# Fitting a minibinder to a SWIM domain protein, mutation by mutation

A phenylalanine sits on a helix of our target, in a patch of oily side chains bordered by acidic ones. The protein is the zinc finger SWIM domain-containing protein 7 homolog from Dictyosteliales, and a helical, 74-residue minibinder is modelled against that patch.

Target sequence: MATTINTSNKNTVKLLDILKIIFENNKTNTISEETLLSLYYIFDQTIFASLELIDKELITKYVFQPSNRYFYVVEGRKGAKYMCLIQGDYCSCPSFNFSVLLKSDSVYCKHQISSILAEIISNVKVIEFDDSEYQSQILSIESLSFKTPTHKFQQK

Starting binder: NKRLKEYSKYLEELIDQGPSEEESKEALKELRKRGMSYKNAFYLYIIFEDYLQGKLSPEETKEKIQKFFKKLEQ

Folding the sequences together gives this model.
């Protein structure tokens, strides 16, 4: 064991991990209506918000070569952009970060769900970059994450 | 718009025929192929699931379909 970690966090099943398992086991570019309904019972109205992001084609995958590192960029309102690190279980959006501050047991946002769903159904735009651009692209996206009003303000 | 009214009429007529689960899925997949958004197709799928489970009468199902498409026309 390289690090002593709080075992309570490792024993908690995160709801987003269900999506990651479906994605990892998915051998088709489709998701059945039955599976989507099951996800709806888990994530409720967030599923509809996630599907809307896919419908509006607001999700882009940034892939960096030759390392094959990647993250998703999800477009928000008024030029905002959010970065989702699926393997790091992180999103730069206000909703995700506020949930972390509240120490919620199941921290996720529509941007993470939408990015995974878009990958499952092969409906994601891809832009390739050189690895030397990795840090500059992260900084660029994060600077755009804090320029919008919080969506918790119930603005739509 | 005229296309949304055609979709509503098509689904309402399908309900009148007493569709199976597979017939219902195929109809919604066809509308998806014709450009219906993932969000809207999934919403309609939930309505059809309620019908197939006996939670909605044919008339209640058609009313929900009509209201859904009327809202989209707004």
């Amino acid at each position: 064991m390289a690090t002593t970690i709080n075992t309570s966090n490792k024993n908690t099943v995160k709801l987003l991990d269900i999506l990651k398992i479906i994605f990892e086991n998915n051998k088709t570019n489709t998701i059945s209506e039955e599976t989507l309904l099951s996800l709806y019972y888990i994530f409720d109205q967030t599923i509809f918000a996630s599907l809307e992001l896919i419908d509006k084609e607001l999700i882009t995958k940034y892939v960096f070569q030759p390392s094959n590192r990647y993250f998703y960029v999800v477009e928000g309102r008024k030029g905002a952009k959010y970065m989702c690190l699926i393997q790091g279980d992180y999103c730069s959006c206000p909703s995700f970060n506020f949930s972390v501050l509240l120490k919620s047991d199941s921290v996720y946002c529509k941007h993470q769900i939408s990015s995974i769903l878009a990958e499952i159904i092969s409906n994601v735009k891809v832009i390739e970059f050189d690895d030397s651009e990795y840090q500059s692209q992260i900084l660029s996206i994060e600077s755009l994450s804090f320029k919008t009003p919080t969506h918790k303000f119930q603005q739509k | 718009n005229k296309r949304l009214k055609e979709y509503s009429k098509y689904l309402e007529e399908l309900i009148d025929q007493g569709p199976s689960e597979e017939e219902s899925k195929e109809a919604l997949k066809e509308l998806r192929k014709r450009g219906m958004s993932y969000k809207n197709a999934f919403y309609l799928y939930i309505i059809f699931e309620d019908y197939l489970q006996g939670k909605l009468s044919p008339e209640e199902t058609k009313e929900k379909i009509q209201k859904f498409f009327k809202k989209l026309e707004q």

Every structure and every effect on binding here is computed by a model, not measured.

At the start, the binder's helix 3 lays Y38, F42, Y43, Y45 and I46 across the patch, while helix 2 runs past the target's E34. Each round mutates the running best, and only a variant that ranks better replaces it.

## Round 1: E21K

With E21K in helix 2, predicted affinity is higher. The original glutamate sits near the target's E34, putting like charges together. Lysine instead lies against E34 and forms a salt bridge, so the gain probably comes from turning repulsion into attraction. E21K is carried forward.

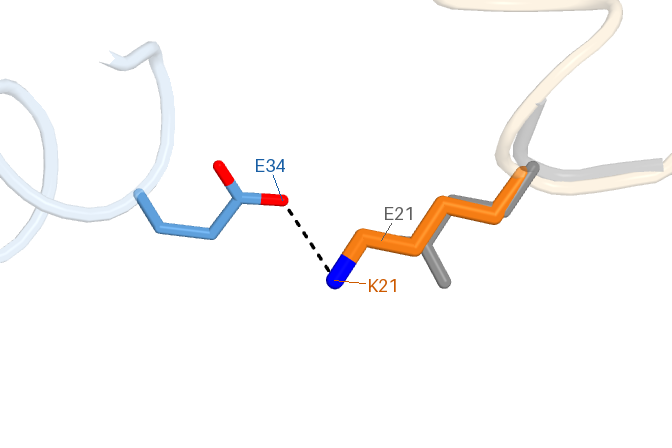
E21K beside the target's E34, with the old side chain in gray, the new one in orange and the target in blue. Only one of the repeated predictions is pictured each time, with dashes for its possible hydrogen bonds; the text counts only contacts that most of the models share.

## Round 2: S37N+Y45K

S37N+Y45K ranks far worse than the running best. Beforehand, the binder's loop residue S37 rests on the target's D55, and Y45 in helix 3 covers the target's E33 and L37. The model cannot place the variant reliably. Losing the aromatic cover may matter, but neither mutation can be blamed alone.

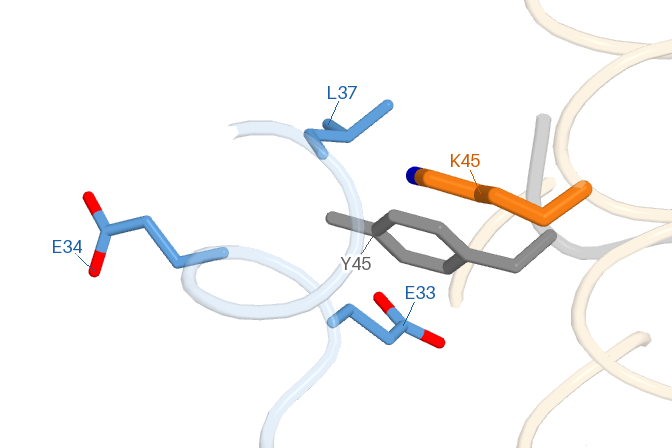
Y45K with the target's E33, E34 and L37.

## Round 3: D16G

D16G leaves predicted affinity about the same. This helix 1 position makes no lasting contact with the target as either residue, and D16 stays.

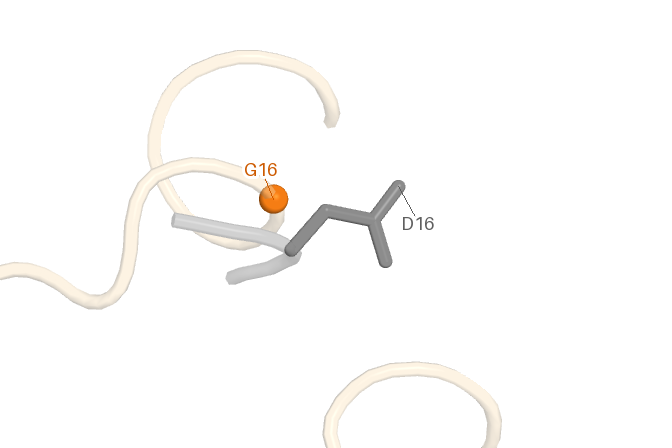
D16G, with no target residue near enough to draw.

## Round 4: Y38A+E49L

Y38A+E49L, both in helix 3, is predicted to bind far worse. The binder's Y38 nestles against the target's I54, D55 and I121, while E49 touches the target's L37. The variant has no dependable placement. Alanine would leave most of the tyrosine's space empty, though E49L could also contribute.

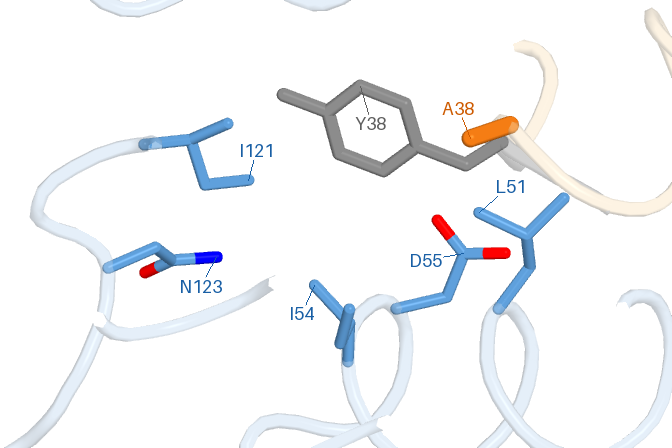
Y38A among the target's L51, I54, D55 and I121.

## Round 5: K21R

K21R ranks about level with the running best. Arginine only grazes the target's E34, where lysine forms a salt bridge, which suggests that nearby positive charge matters more than the exact pairing. K21 is retained.

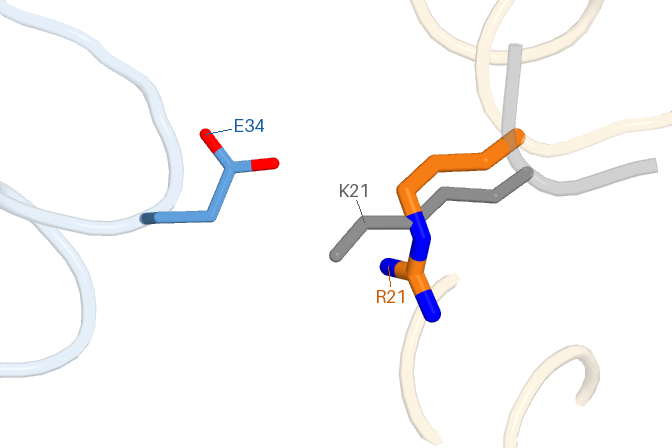
K21R next to the target's E34.

## Round 6: K21F

K21F makes the design less likely to bind, by the model. Phenylalanine still leans on the target's E34 but cannot form the salt bridge. Position 21 appears to reward positive charge more than mere contact.

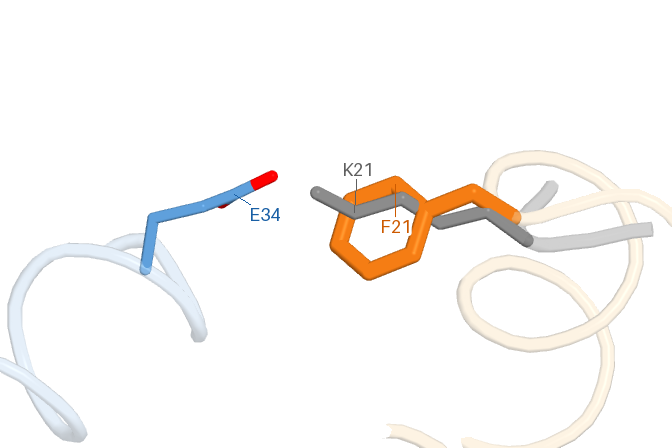
K21F and the target's E34.

## Round 7: Y38F+K39I

Predicted affinity is far lower with Y38F+K39I. In the running best, both helix 3 residues make backbone hydrogen bonds to the target's D55, and K39 also meets the target's F48 and forms a salt bridge with its E52. The mutations remove a hydroxyl and a charge, but the variant's position is too uncertain to show which loss matters.

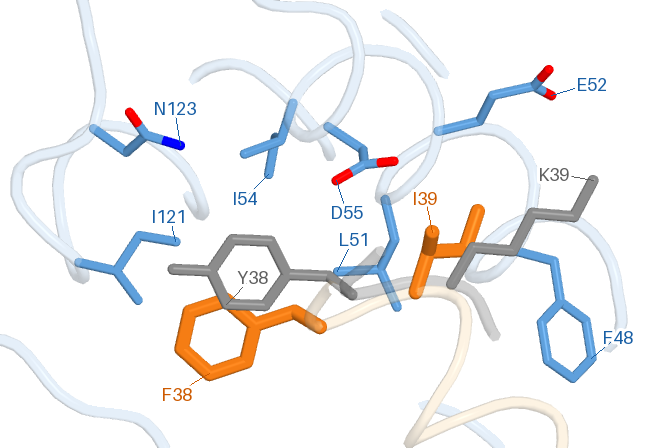
Y38F+K39I facing the target's F48, E52, D55 and I121.

## Round 8: K29R

K29R in helix 2 is predicted to bind better. Lysine has no consistent partner here, whereas arginine forms a salt bridge with the target's E33, plausibly thanks to its longer reach and broader charged group. The binder's K25 also settles against E33, while Y45 loses touch with the target's L37. K29R joins the running best.

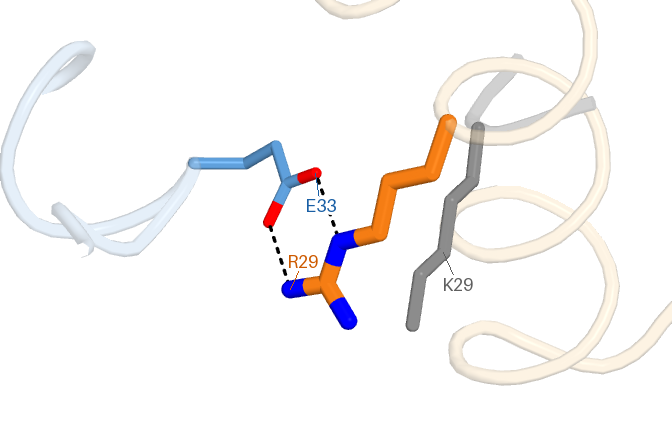
K29R alongside the target's E33.

## Round 9: S24G+Y38M

S24G+Y38M ranks better, and both mutations are kept. Position 24 in helix 2 has no stable target contact before or after. In helix 3, methionine preserves tyrosine's contacts with the target's L51 and I121 and the backbone hydrogen bond to D55, but gives up packing against I54 and D55.

A flexible, oily side chain may suit this spot, or glycine may subtly adjust helix 2. The contacts do not settle which.

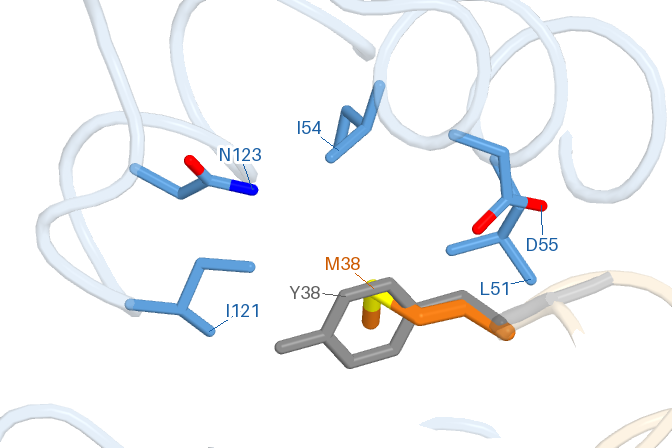
Y38M near the target's L51, I54, D55 and I121.

## Round 10: M38N+I46V

With M38N+I46V, predicted affinity is lower. Asparagine adds a hydrogen bond to the target's D55 but loses I121. Valine, further along helix 3, keeps the target's Y40 but no longer reaches F48. The lost hydrophobic contact seems to outweigh the gains, which include a salt bridge from the binder's R32 to the target's E33. Each mutation's share is unknown.

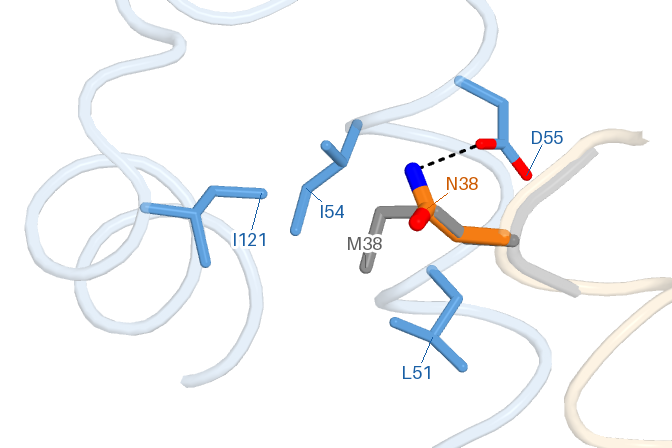
M38N with the target's L51, I54, D55 and I121.

## Round 11: F42M

F42M is far less likely to bind, by the model. From the middle of helix 3, F42 fits among the target's L36, L37, Y40, I47, F48 and L51. Methionine loses L37 and Y40. Other contacts shift too: the binder's R32 and M38 reach the target's I31, and K21 loses its salt bridge. A slender chain apparently cannot stand in for the broad ring.

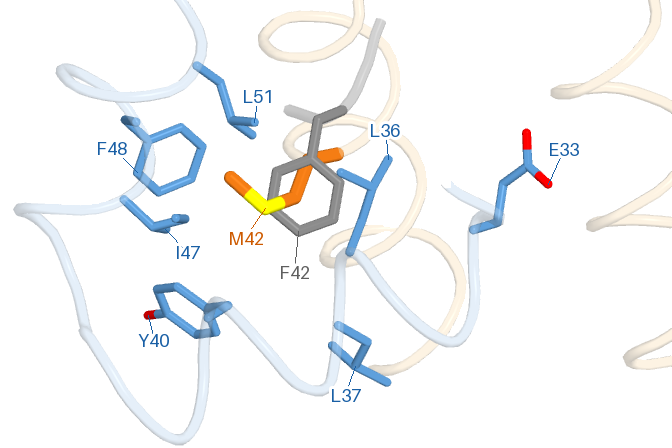
F42M amid the target's L36, L37, Y40, I47, F48 and L51.

## Round 12: I65L

I65L is predicted to bind about as well as the running best. Neither side chain at this helix 4 position steadily engages the target, and I65 remains.

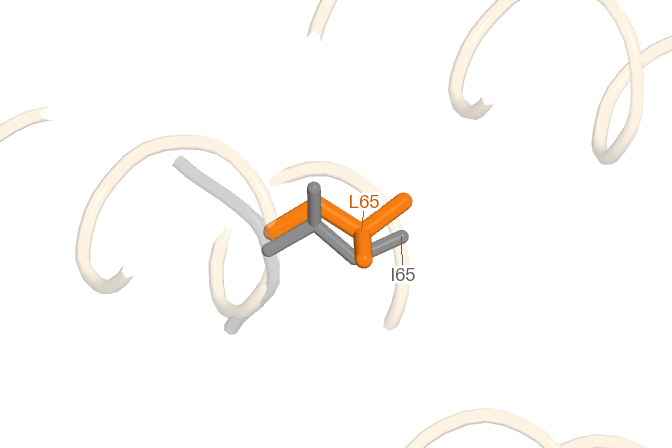
I65L, with no target residue within drawing distance.

## Round 13: K39I+F42L

The pair K39I+F42L ranks far worse. Isoleucine touches the target's F48, L51 and E52 but forfeits the salt bridge to E52 and the backbone hydrogen bond to D55. Leucine loses the target's L37, I47 and L51, and the binder's K21 salt bridge also disappears. Weakened polar and oily contacts probably both contribute.

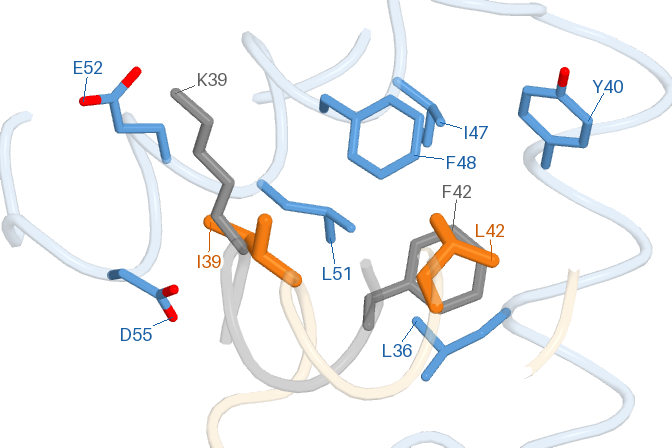
K39I+F42L against the target's L36, Y40, F48, L51, E52 and D55.

## Round 14: F42L

On its own, F42L is predicted to bind worse. Leucine keeps most of the ring's neighbours but misses the target's I47, and the binder's M38 slips off the target's I121. Leucine seems to fill the pocket only partly. The drop is smaller than in round 13, implying that K39I adds its own cost there.

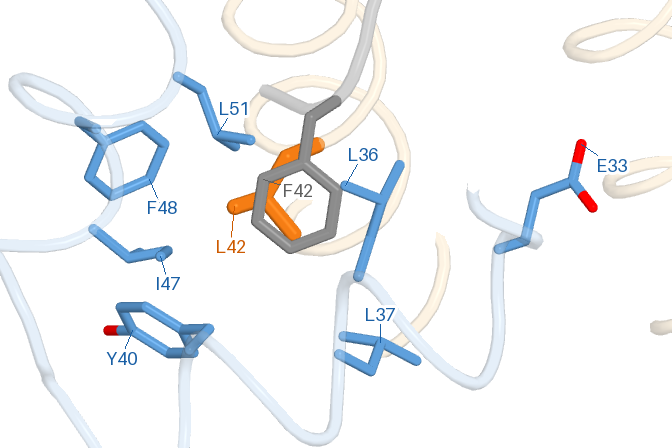
F42L surrounded by the target's L36, L37, Y40, I47, F48 and L51.

## Round 15: F42D

Predicted affinity is far lower for F42D. The model finds no convincing way to seat this binder. Aspartate would bring a short, charged side chain into the ring's oily pocket, where shedding its water is likely to be costly.

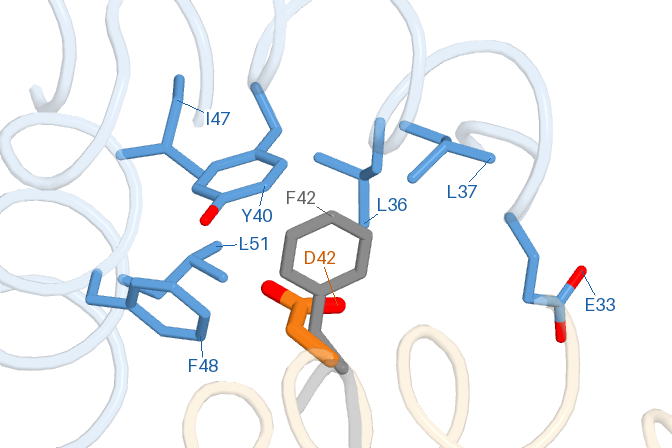
F42D laid onto the earlier design's pose, with the target's L36, L37, Y40, I47, F48 and L51.

## Round 16: K25Y

K25Y in helix 2 ranks far worse. Lysine lies along the target's E33 and forms a salt bridge with E34, while tyrosine merely rests against E34. The lost charge pairing probably contributes, and renewed contact between the binder's Y45 and the target's L37 does not compensate.

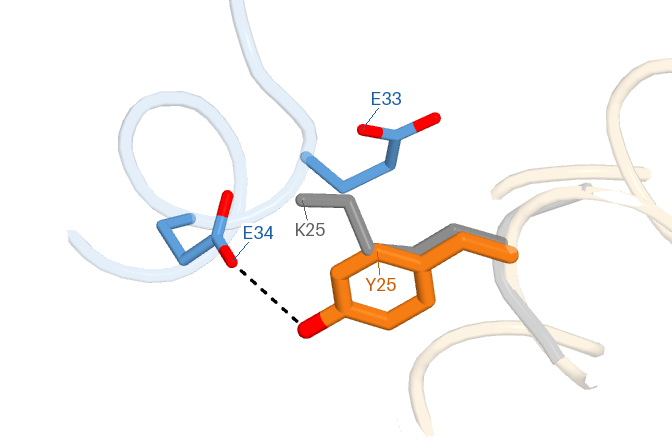
K25Y beside the target's E33 and E34.

## Round 17: K39F+F42K

By the model, K39F+F42K is far less likely to bind. No trustworthy arrangement emerges. The swap removes the lysine paired with the target's E52 and puts a charge where the binder's ring fills the hydrophobic pocket. Either mismatch could explain the result.

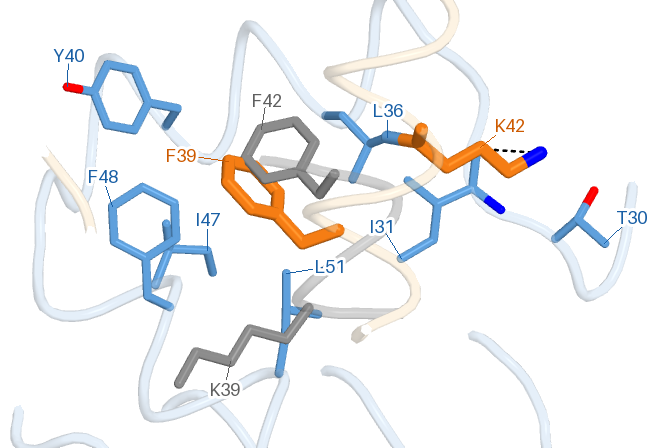
K39F+F42K with the target's L36, Y40, I47, F48 and L51.

## Round 18: K25E

K25E is predicted to bind worse. The salt bridge gives way to a negative charge near the target's E33 and E34, and the binder's R29 loses its own bridge to E33. Both substitutions at position 25 point to a preference for positive charge, though the contacts do not explain why tyrosine fares worse than glutamate.

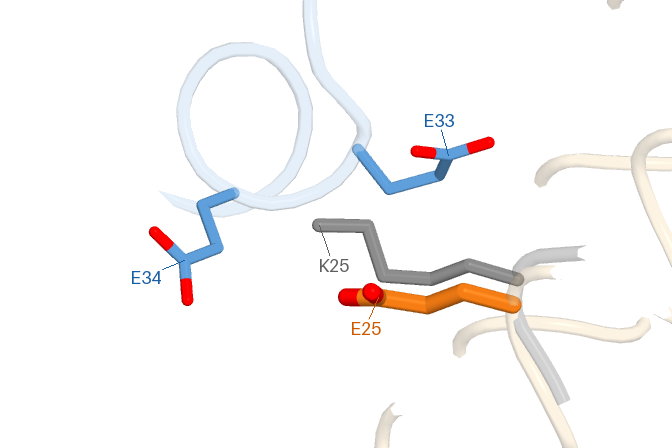
K25E near the target's E33 and E34.

## What this target wants

The overall best design is the one from round 9, carrying E21K+S24G+K29R+Y38M. It ranks far better than the start, and the model is confident in its interface.

Final binder: NKRLKEYSKYLEELIDQGPSKEEGKEALRELRKRGMSMKNAFYLYIIFEDYLQGKLSPEETKEKIQKFFKKLEQ

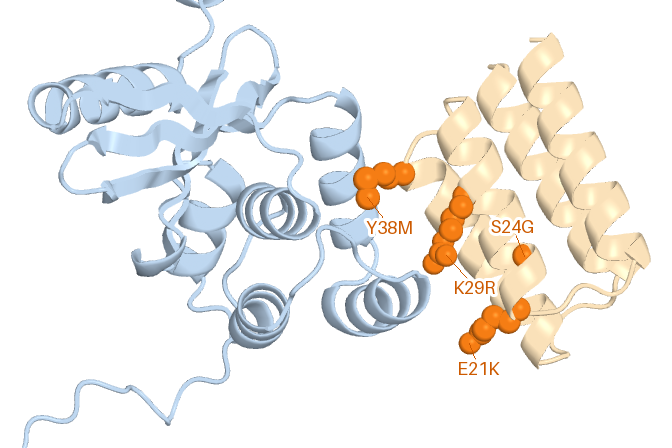
The final complex, with the target in pale blue, the binder in pale orange and side chains that differ from the start as orange spheres.

At the centre, the predictions favor phenylalanine at binder position 42, filling the pocket lined by the target's L36, L37, Y40, I47, F48 and L51. The binder's Y43 and I46 add cover over F48. Methionine at position 38 reaches the target's L51 and I121, although it is never tested alone.

Around that core, the predictions favor positive side chains facing the target's acids: the binder's K21 and K25 toward E34, R29 toward E33, and K39 toward E52. Arginine does about as well as lysine at position 21. Backbone hydrogen bonds from binder positions 38 and 39 hold the target's D55.

The predictions argue against a non-aromatic or charged replacement at binder position 42, aromatic or acidic residues at 21 and 25, and probably a hydrophobic substitute for K39. The mutations tried away from the interface, at 16 and 65, make little predicted difference.